# Fitting a nanobody to a charged helical surface

How does a binder grip a surface where acids and bases lie among nonpolar side chains? It must cover the oily patches without stranding a charge or a hydrogen-bonding group away from water. That is the problem posed by this mostly helical site on a DUF86 domain-containing protein from Candidatus Uhrbacteria. Every structure and effect here is computed, and none is measured.

Target: MENDELYRAHIIEAIERIERFTVGMDYEHFRDDDKTIAAVVRQFEIIGEAVKSLSIEFTRRYPSIPWQSIAGMRDKLIHQYFGVDVREVWHSATVDIPKLKKTLTGE

Starting nanobody: QVQLVETGGGLVQPGGSLKLSCAASGSISSFLAMGWYRQAPGKQRELVATMSYLGMTDSEDSVKGRFTISRDNAKNTVYLQMNSLKPEDTAVYYCNARRSDDGREDYWGQGTQVTVSS

This is the structural model for those sequences.
């Protein structure tokens, strides 16, 4: 659909913000940086909302991507109350999201 | 402690298929990633495929299109579907699970032999 390209661009922009927010960090420093954690989680929220808006035609072109998990990633990370799992936030920001970007950009 | 048990290895002819299973003794919800490695005789252990806790998958270039990693969360099990097998795929296949990204909480299975020959 024509709007799929808009949402794809929003996803890529959010990923690029995560990259900038985490550049030069390791997990030990990230774990203690509440501002950066909050900023990254906000970008996951944006990504999840954009993924929900993608057409089924678009998502079927990339069957290896866990679209439903990505759409719900905010709820997975935040609704684990008393224990937002910063390990999971870090892993998604540094491992999962780069793979998603590579798939969406062809790189 | 977590135990990982691989099953499904064996002898298969070139072009054949096998499905490996890795059952975890506890909940896999605490792992950041699970995956498969292999080690051929005289070679270093190499990554074959991974799946993150989010379900994002990746595989090594030499097996892309032939091997597929998948997961059954209810059974605490990760699978490796191996198609179009080649003699070069002959190796011991190990299941791996990681609870941290700093390498301190890696768990390994005992391995299952896959032999591809006529």
């Amino acid at each position: 659909m024509e709007n799929d390209e808009l949402y794809r661009a929003h996803i890529i922009e959010a990923i690029e913000r995560i990259e900038r927010f985490t550049v030069g960090m390791d997990y030990e420093h990230f774990r203690d940086d509440d501002k950066t954690i909050a900023a990254v989680v906000r970008q996951f929220e944006i990504i999840g909302e954009a993924v929900k808006s993608l057409s089924i035609e678009f998502t079927r072109r990339y069957p290896s991507i866990p679209w439903q998990s990505i759409a719900g990633m905010r709820d997975k990370l935040i609704h684990q109350y008393f224990g937002v799992d910063v390990r999971e936030v870090w892993h998604s920001a540094t491992v999962d999201i780069p793979k998603l970007k590579k798939t969406l950009t062809g790189e | 402690q977590v135990q990982l048990v691989e099953t499904g290895g064996g002898l298969v002819q070139p072009g054949g298929s096998l499905k490996l299973s890795c059952a975890a003794s506890g909940s896999i919800s605490s792992f950041l990633a699970m995956g498969w490695y292999r080690q051929a005789p005289g070679k270093q252990r190499e990554l074959v495929a991974t799946m993150s806790y989010l379900g994002m998958t990746d595989s090594e270039d030499s097996v892309k299109g032939r091997f597929t990693i998948s997961r059954d969360n209810a059974k605490n099990t990760v699978y490796l579907q191996m198609n179009s097998l080649k003699p070069e795929d002959t190796a011991v296949y190990y299941c791996n699970a990681r609870r941290s990204d700093d390498g301190r909480e890696d768990y390994w299975g005992q391995g299952t032999q896959v032999t591809v020959s006529s």

Numbering runs sequentially along each chain, not by an antibody scheme. The nanobody's CDR1 loop lies against target Arg87, Glu88 and His91. CDR2 stretches from target Lys76 to Lys99, and CDR3 reaches Glu28, Arg87 and His91. All changes are to the binder, and each design is built from and compared with the reference, the best design so far.

## Leu32Asn

Is binding predicted to be better or worse after Leu32Asn in CDR1?

Result: Worse, apparently. Leucine packs against target Arg87, Glu88 and His91. Asparagine keeps His91 and makes a backbone hydrogen bond to Glu88, but binder Tyr53 loses its hydrogen bonds. Despite a new salt bridge elsewhere, nonpolar packing seems more useful here, and leucine stays.

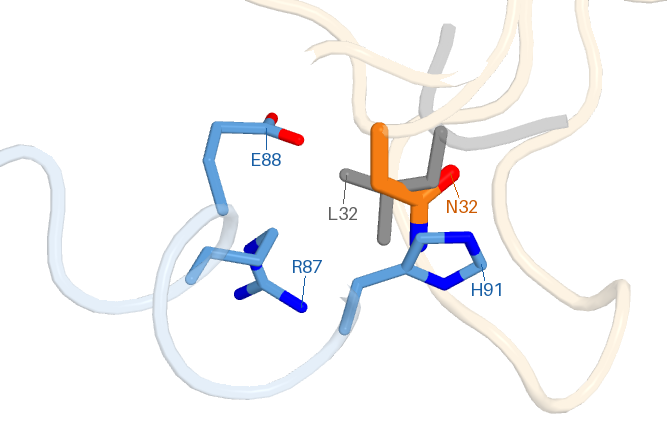
Leu32Asn beside target Arg87, Glu88 and His91, with the old side chain gray, the new one orange and target residues blue. These views use one predicted model apiece and draw its polar contacts as dashes; the discussion ignores those that don't recur across predictions.

## Asp58Trp

Does Asp58Trp in CDR2 help or hurt predicted binding?

Result: It hurts badly. Aspartate rests against target Lys99, whereas tryptophan leaves the binder without a reliable placement. Added bulk or lost charge could be responsible.

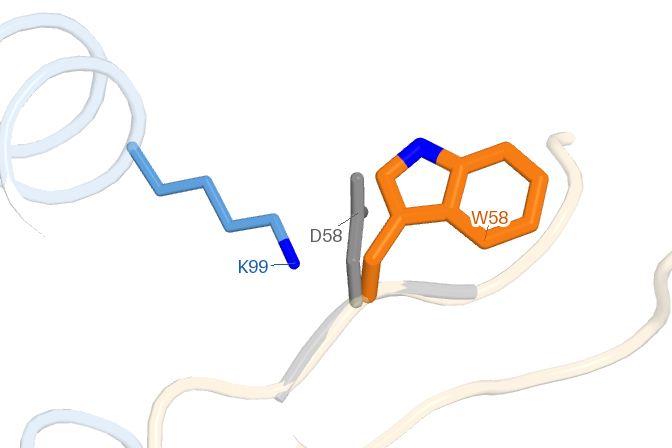
Asp58Trp, overlaid on the reference pose, near target Lys99.

## Leu54Val, Arg98Leu and Asp101Ser

How do Leu54Val in CDR2 and Arg98Leu and Asp101Ser in CDR3 rate in the prediction: helpful, harmful or neutral?

Result: Harmful. The binder docks differently. Position 54 gives up target Ser69, Met73 and Asp96, while positions 98 and 101 move from target His91 to Arg60, Arg61 and Tyr62. No single change can be blamed.

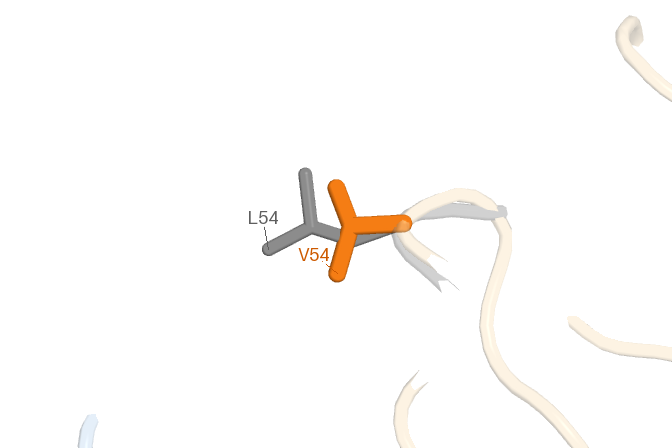
Leu54Val, with the old binder overlaid on the new pose and no target residue near enough to draw.

## Gly55Glu

If the binder carries Gly55Glu in CDR2, is binding expected to strengthen?

Result: No, it should stay about the same. Glycine only grazes target Pro66; glutamate packs there and hydrogen-bonds to target Ser69. Binder Leu54 loses Ser69, so the trade appears even and the reference stands.

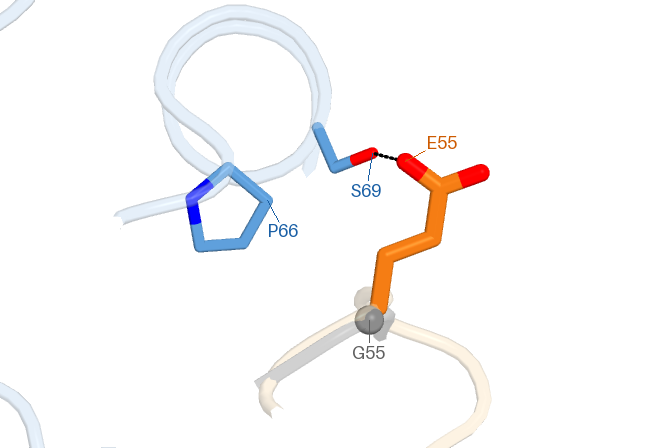
Gly55Glu beside target Pro66 and Ser69.

## Ser30Asp, Ala33Thr and Gly55Phe

What is the predicted effect of Ser30Asp and Ala33Thr in CDR1, together with Gly55Phe?

Result: Strongly negative. The original residues merely brush target Arg87, His91 and Pro66, respectively, yet no dependable pose survives their replacement. Those light contacts do not reveal why.

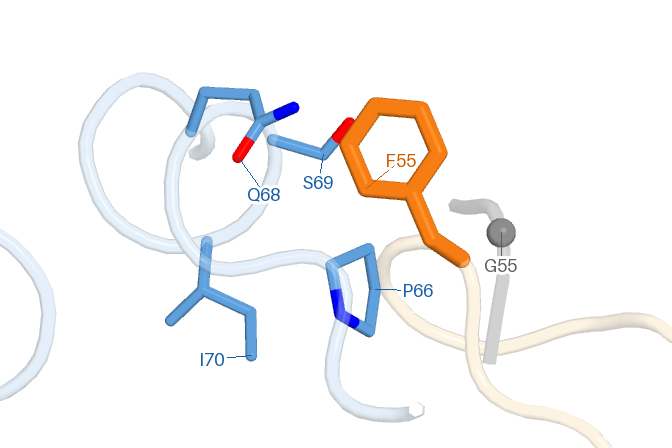
Gly55Phe, overlaid on the reference pose, near target Pro66, Gln68, Ser69 and Ile70.

## Ala33Gln

Up, down or flat: where does Ala33Gln send predicted binding?

Result: Up. Alanine scarcely reaches target His91, while the longer glutamine packs against it, probably filling spare room without adding charge. This design becomes the reference.

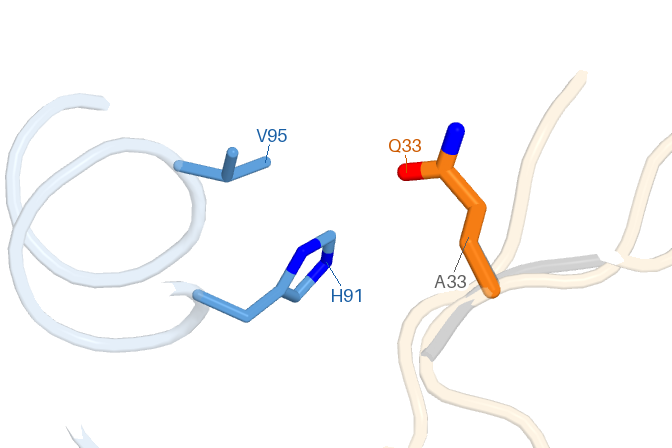
Ala33Gln beside target His91 and Val95.

## Tyr53Trp, Leu54Ile and Gly55Glu

Should binding be better or worse after Tyr53Trp, Leu54Ile and Gly55Glu, all in CDR2?

Result: Better, by prediction. Tryptophan keeps tyrosine's packing on target Lys76, Leu77 and Glu88 and a hydrogen bond to Ser92, but loses His91 and the bond to Glu88's backbone. Isoleucine retains target Met73 and Asp96, and glutamate adds Pro66 packing and a Ser69 hydrogen bond. A broader ring may fit more snugly, though no change is isolated here. All three enter the reference.

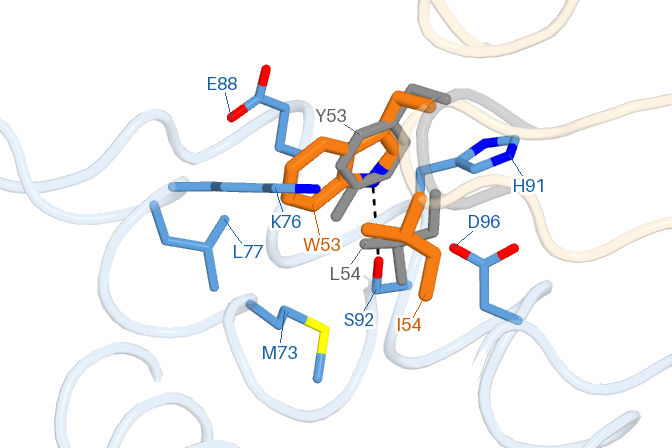
Tyr53Trp and Leu54Ile among target Met73, Lys76, Leu77, Glu88, Ser92 and Asp96.

## Asp58Ile

Is Asp58Ile expected to help or hurt?

Result: It hurts greatly. Aspartate's contact with target Lys99 gives way to no trustworthy pose. Isoleucine is much smaller than tryptophan, so losing a polar, negative group beside the lysine looks a likelier common cause than bulk.

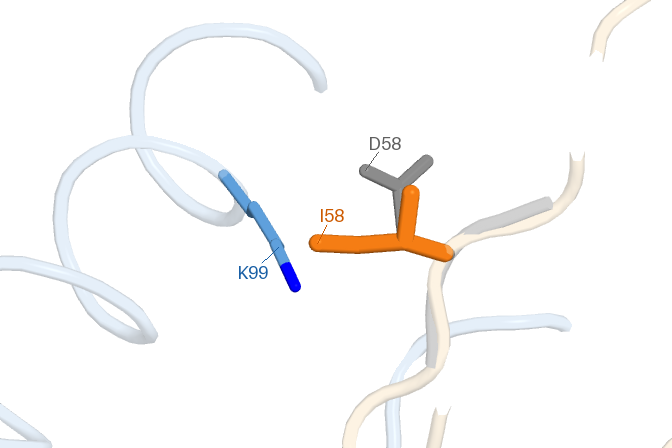
Asp58Ile, overlaid on the reference pose, near target Lys99.

## Trp53Asp

Does the prediction rate Trp53Asp helpful, harmful or neutral?

Result: Very harmful. The ring's packing on target Lys76, Leu77 and Glu88 disappears, along with its Ser92 hydrogen bond. Aspartate makes a backbone bond to Lys76 but puts negative charge near Glu88. The pose shifts and binder Ile54 leaves target Met73, plausibly through both lost packing and repulsion.

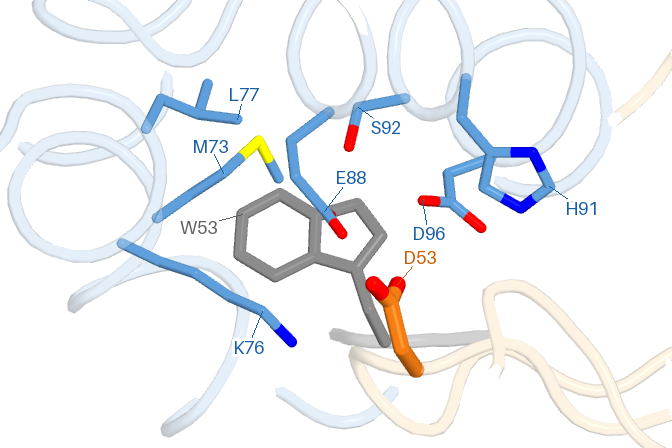
Trp53Asp among target Met73, Lys76, Leu77, Glu88 and Ser92.

## Ser52Asp, Ile54Gly and Asp58Asn

With Ser52Asp, Ile54Gly and Asp58Asn in CDR2, would modelled binding strengthen?

Result: No, it would weaken sharply, with no credible pose. An acid replaces serine's hydrogen bond to target Asp96, glycine removes the side chain covering target Met73, and asparagine removes the charge beside target Lys99. Any of these could matter.

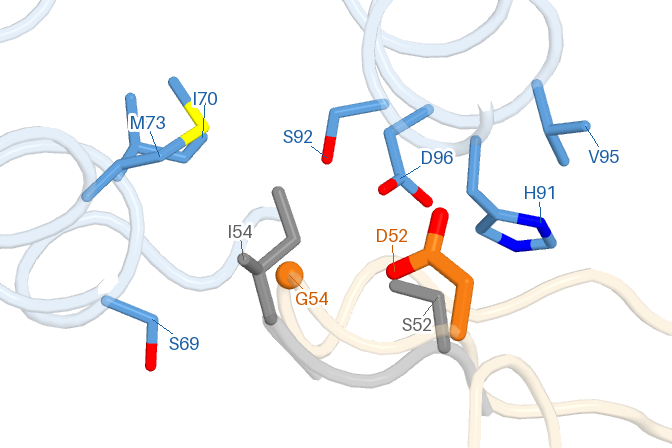
Ile54Gly and Ser52Asp, overlaid on the reference pose, near target Ser69, Met73 and Asp96.

## Asp101Gly

What is the predicted effect of Asp101Gly?

Result: Neutral. Aspartate packs against and hydrogen-bonds to target His91; glycine only skims target Tyr27, Arg87 and Trp90. Binder Ser30 gains a backbone bond to Arg87, perhaps compensating. The reference keeps aspartate.

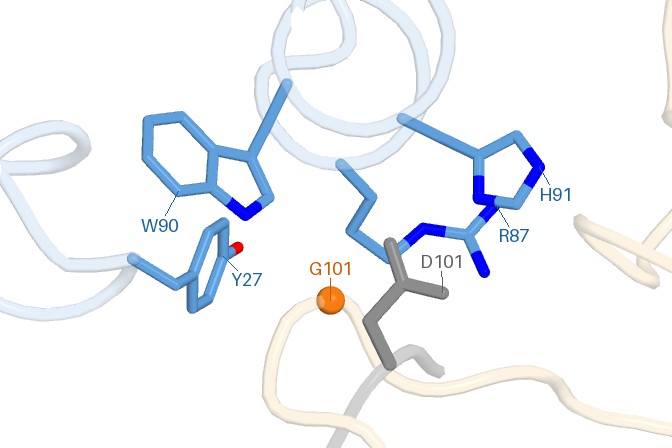
Asp101Gly near target Tyr27, Arg87, Trp90 and His91.

## Gln33Ala, Trp53Ile and Asp101Gly

Does predicted binding go up, down or stay flat with Gln33Ala, Trp53Ile and Asp101Gly?

Result: Down. Alanine loses target His91, isoleucine keeps only Glu88 of the ring's partners, and glycine makes a backbone bond to target Asp85. The pose shifts, stripping binder Leu32 of its packing. Since Asp101Gly alone is neutral, suspicion falls on the other two.

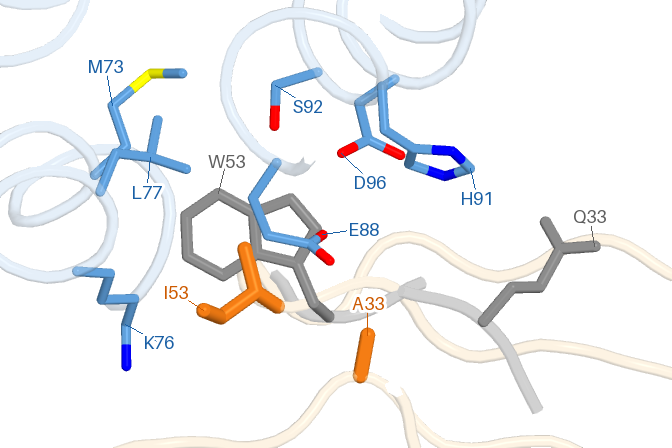
Trp53Ile and Gln33Ala near target Lys76, Leu77, Glu88, His91 and Ser92.

## Asp101Asn

Is binding predicted to be better or worse after Asp101Asn?

Result: Better. Position 101 leaves target His91 to pack on Tyr27 and Trp90 and hydrogen-bond to Arg87's backbone. Binder Ser30 also bonds to Arg87, as it does with glycine, so the advantage probably comes from the neutral amide's own contacts. This design becomes the reference.

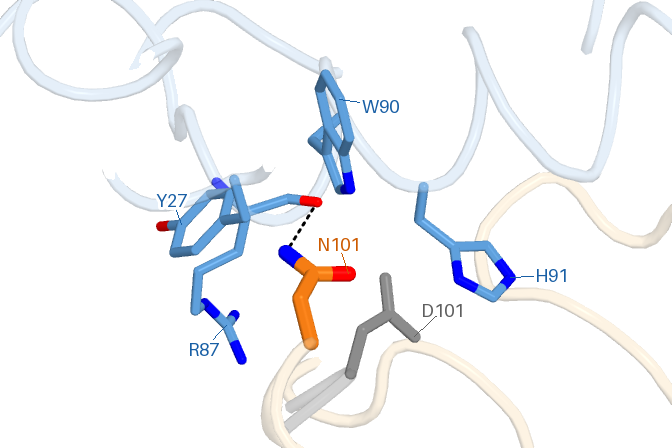
Asp101Asn near target Tyr27, Arg87, Trp90 and His91.

## Gln33Ala, Trp53Tyr and Arg104Pro

Do Gln33Ala, Trp53Tyr and the CDR3 change Arg104Pro help or hurt predicted binding?

Result: They hurt severely. Alanine loses target His91. Tyrosine keeps target Lys76, Leu77 and Glu88, but lacks the Met73 contact and the bonds to Ser92 and Glu88's backbone that tryptophan makes in this reference. Neither residue at 104 holds the target, although proline might distort the loop. Their shares of the loss are unclear.

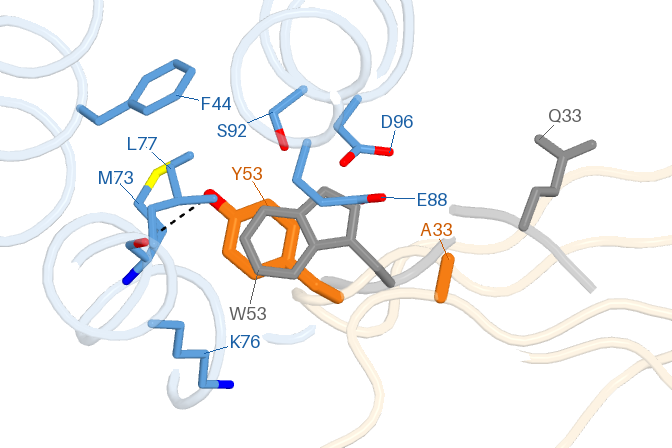
Trp53Tyr and Gln33Ala near target Met73, Lys76, Leu77, Glu88 and Ser92.

## Asn101Tyr

How does Asn101Tyr rate for predicted binding: helpful, harmful or neutral?

Result: Harmful. Tyrosine keeps target Tyr27 and Trp90, packs on Arg87 and His91, and hydrogen-bonds to His91. However, the bonds from binder positions 101 and 30 to Arg87 vanish, and binder Glu55 stops packing on target Pro66. The larger side chain may disturb the surrounding fit.

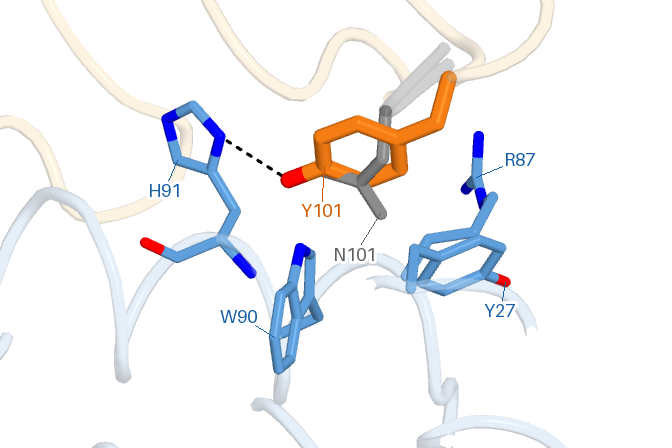
Asn101Tyr near target Tyr27, Arg87, Trp90 and His91.

## Ser30Arg, Gln33Ala and Arg98Glu

If the binder carries Ser30Arg, Gln33Ala and Arg98Glu, is stronger binding expected?

Result: No, it should be similar. Arg30 keeps the backbone bond to target Arg87, adding a salt bridge to Glu88 and a bond to Lys76's backbone. Ala33 gives up packing on target His91, which Glu98 only brushes. Gains and losses may cancel, and the reference stands.

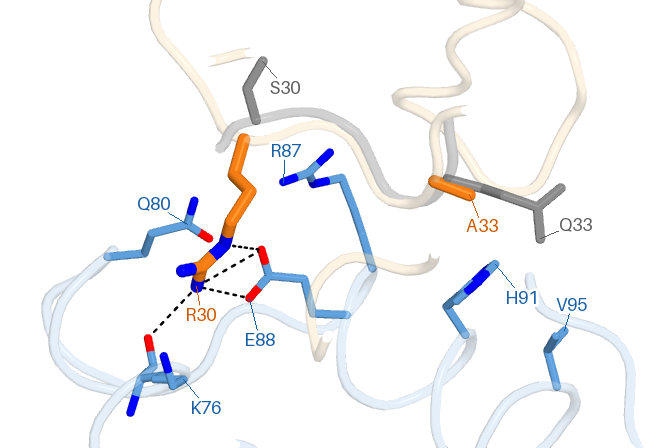
Ser30Arg and Gln33Ala near target Lys76, Arg87, Glu88 and His91.

## Ser52Tyr, Glu55Asp and Asp58Ser

What is the computed effect of Ser52Tyr, Glu55Asp and Asp58Ser on binding?

Result: Strongly negative, with no reliable placement. The original residues engage target Asp96, Pro66 and Ser69, and Lys99. Crowding at 52 or shorter reach at 55 might contribute, and this design again removes Asp58.

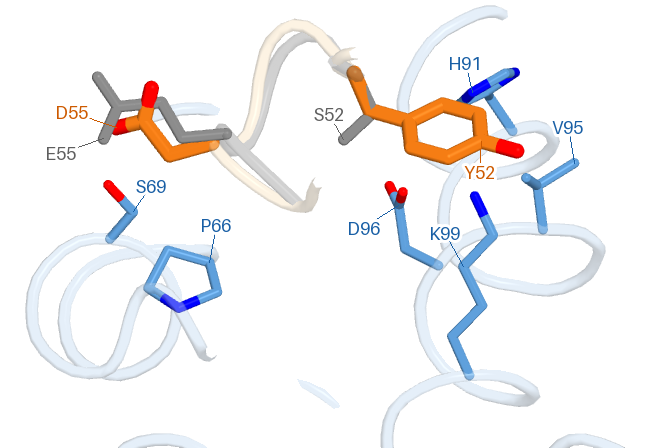
Ser52Tyr and Glu55Asp, overlaid on the reference pose, near target Pro66, Ser69 and Asp96.

## What this target wants

The best design carries Ala33Gln, Tyr53Trp, Leu54Ile, Gly55Glu and Asp101Asn. It is predicted to bind far better than the start, with a confidently modelled interface.

Final nanobody: QVQLVETGGGLVQPGGSLKLSCAASGSISSFLQMGWYRQAPGKQRELVATMSWIEMTDSEDSVKGRFTISRDNAKNTVYLQMNSLKPEDTAVYYCNARRSNDGREDYWGQGTQVTVSS

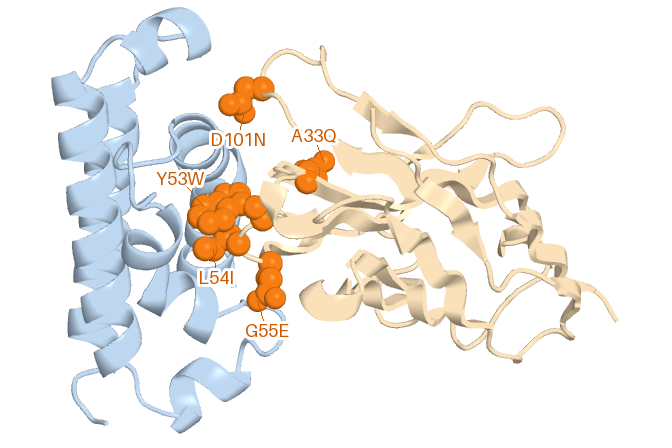
The final complex, with the target pale blue, the binder pale orange and changed side chains as orange spheres.

The predictions favor a CDR2 with a large aromatic at 53 against target Met73, Lys76, Leu77 and Glu88, and an aliphatic side chain at 54 over Met73. Around these, binder Ser52 bonds to target Asp96, Glu55 bonds to target Ser69, and the untested Met56 covers target Pro66, Asp96, Lys99 and Leu100. Aspartate is favored at 58, beside target Lys99: every design replacing it loses a dependable pose.

In the other loops, the predictions favor nonpolar Leu32 and the longer Gln33 against target His91, and a small neutral amide at 101 beside target Tyr27 and Trp90. The backbones of binder Ser30 and Arg99 hold target Arg87. They argue against an acid at 53, asparagine at 32, tyrosine at 101, and adding contacts at the expense of existing ones.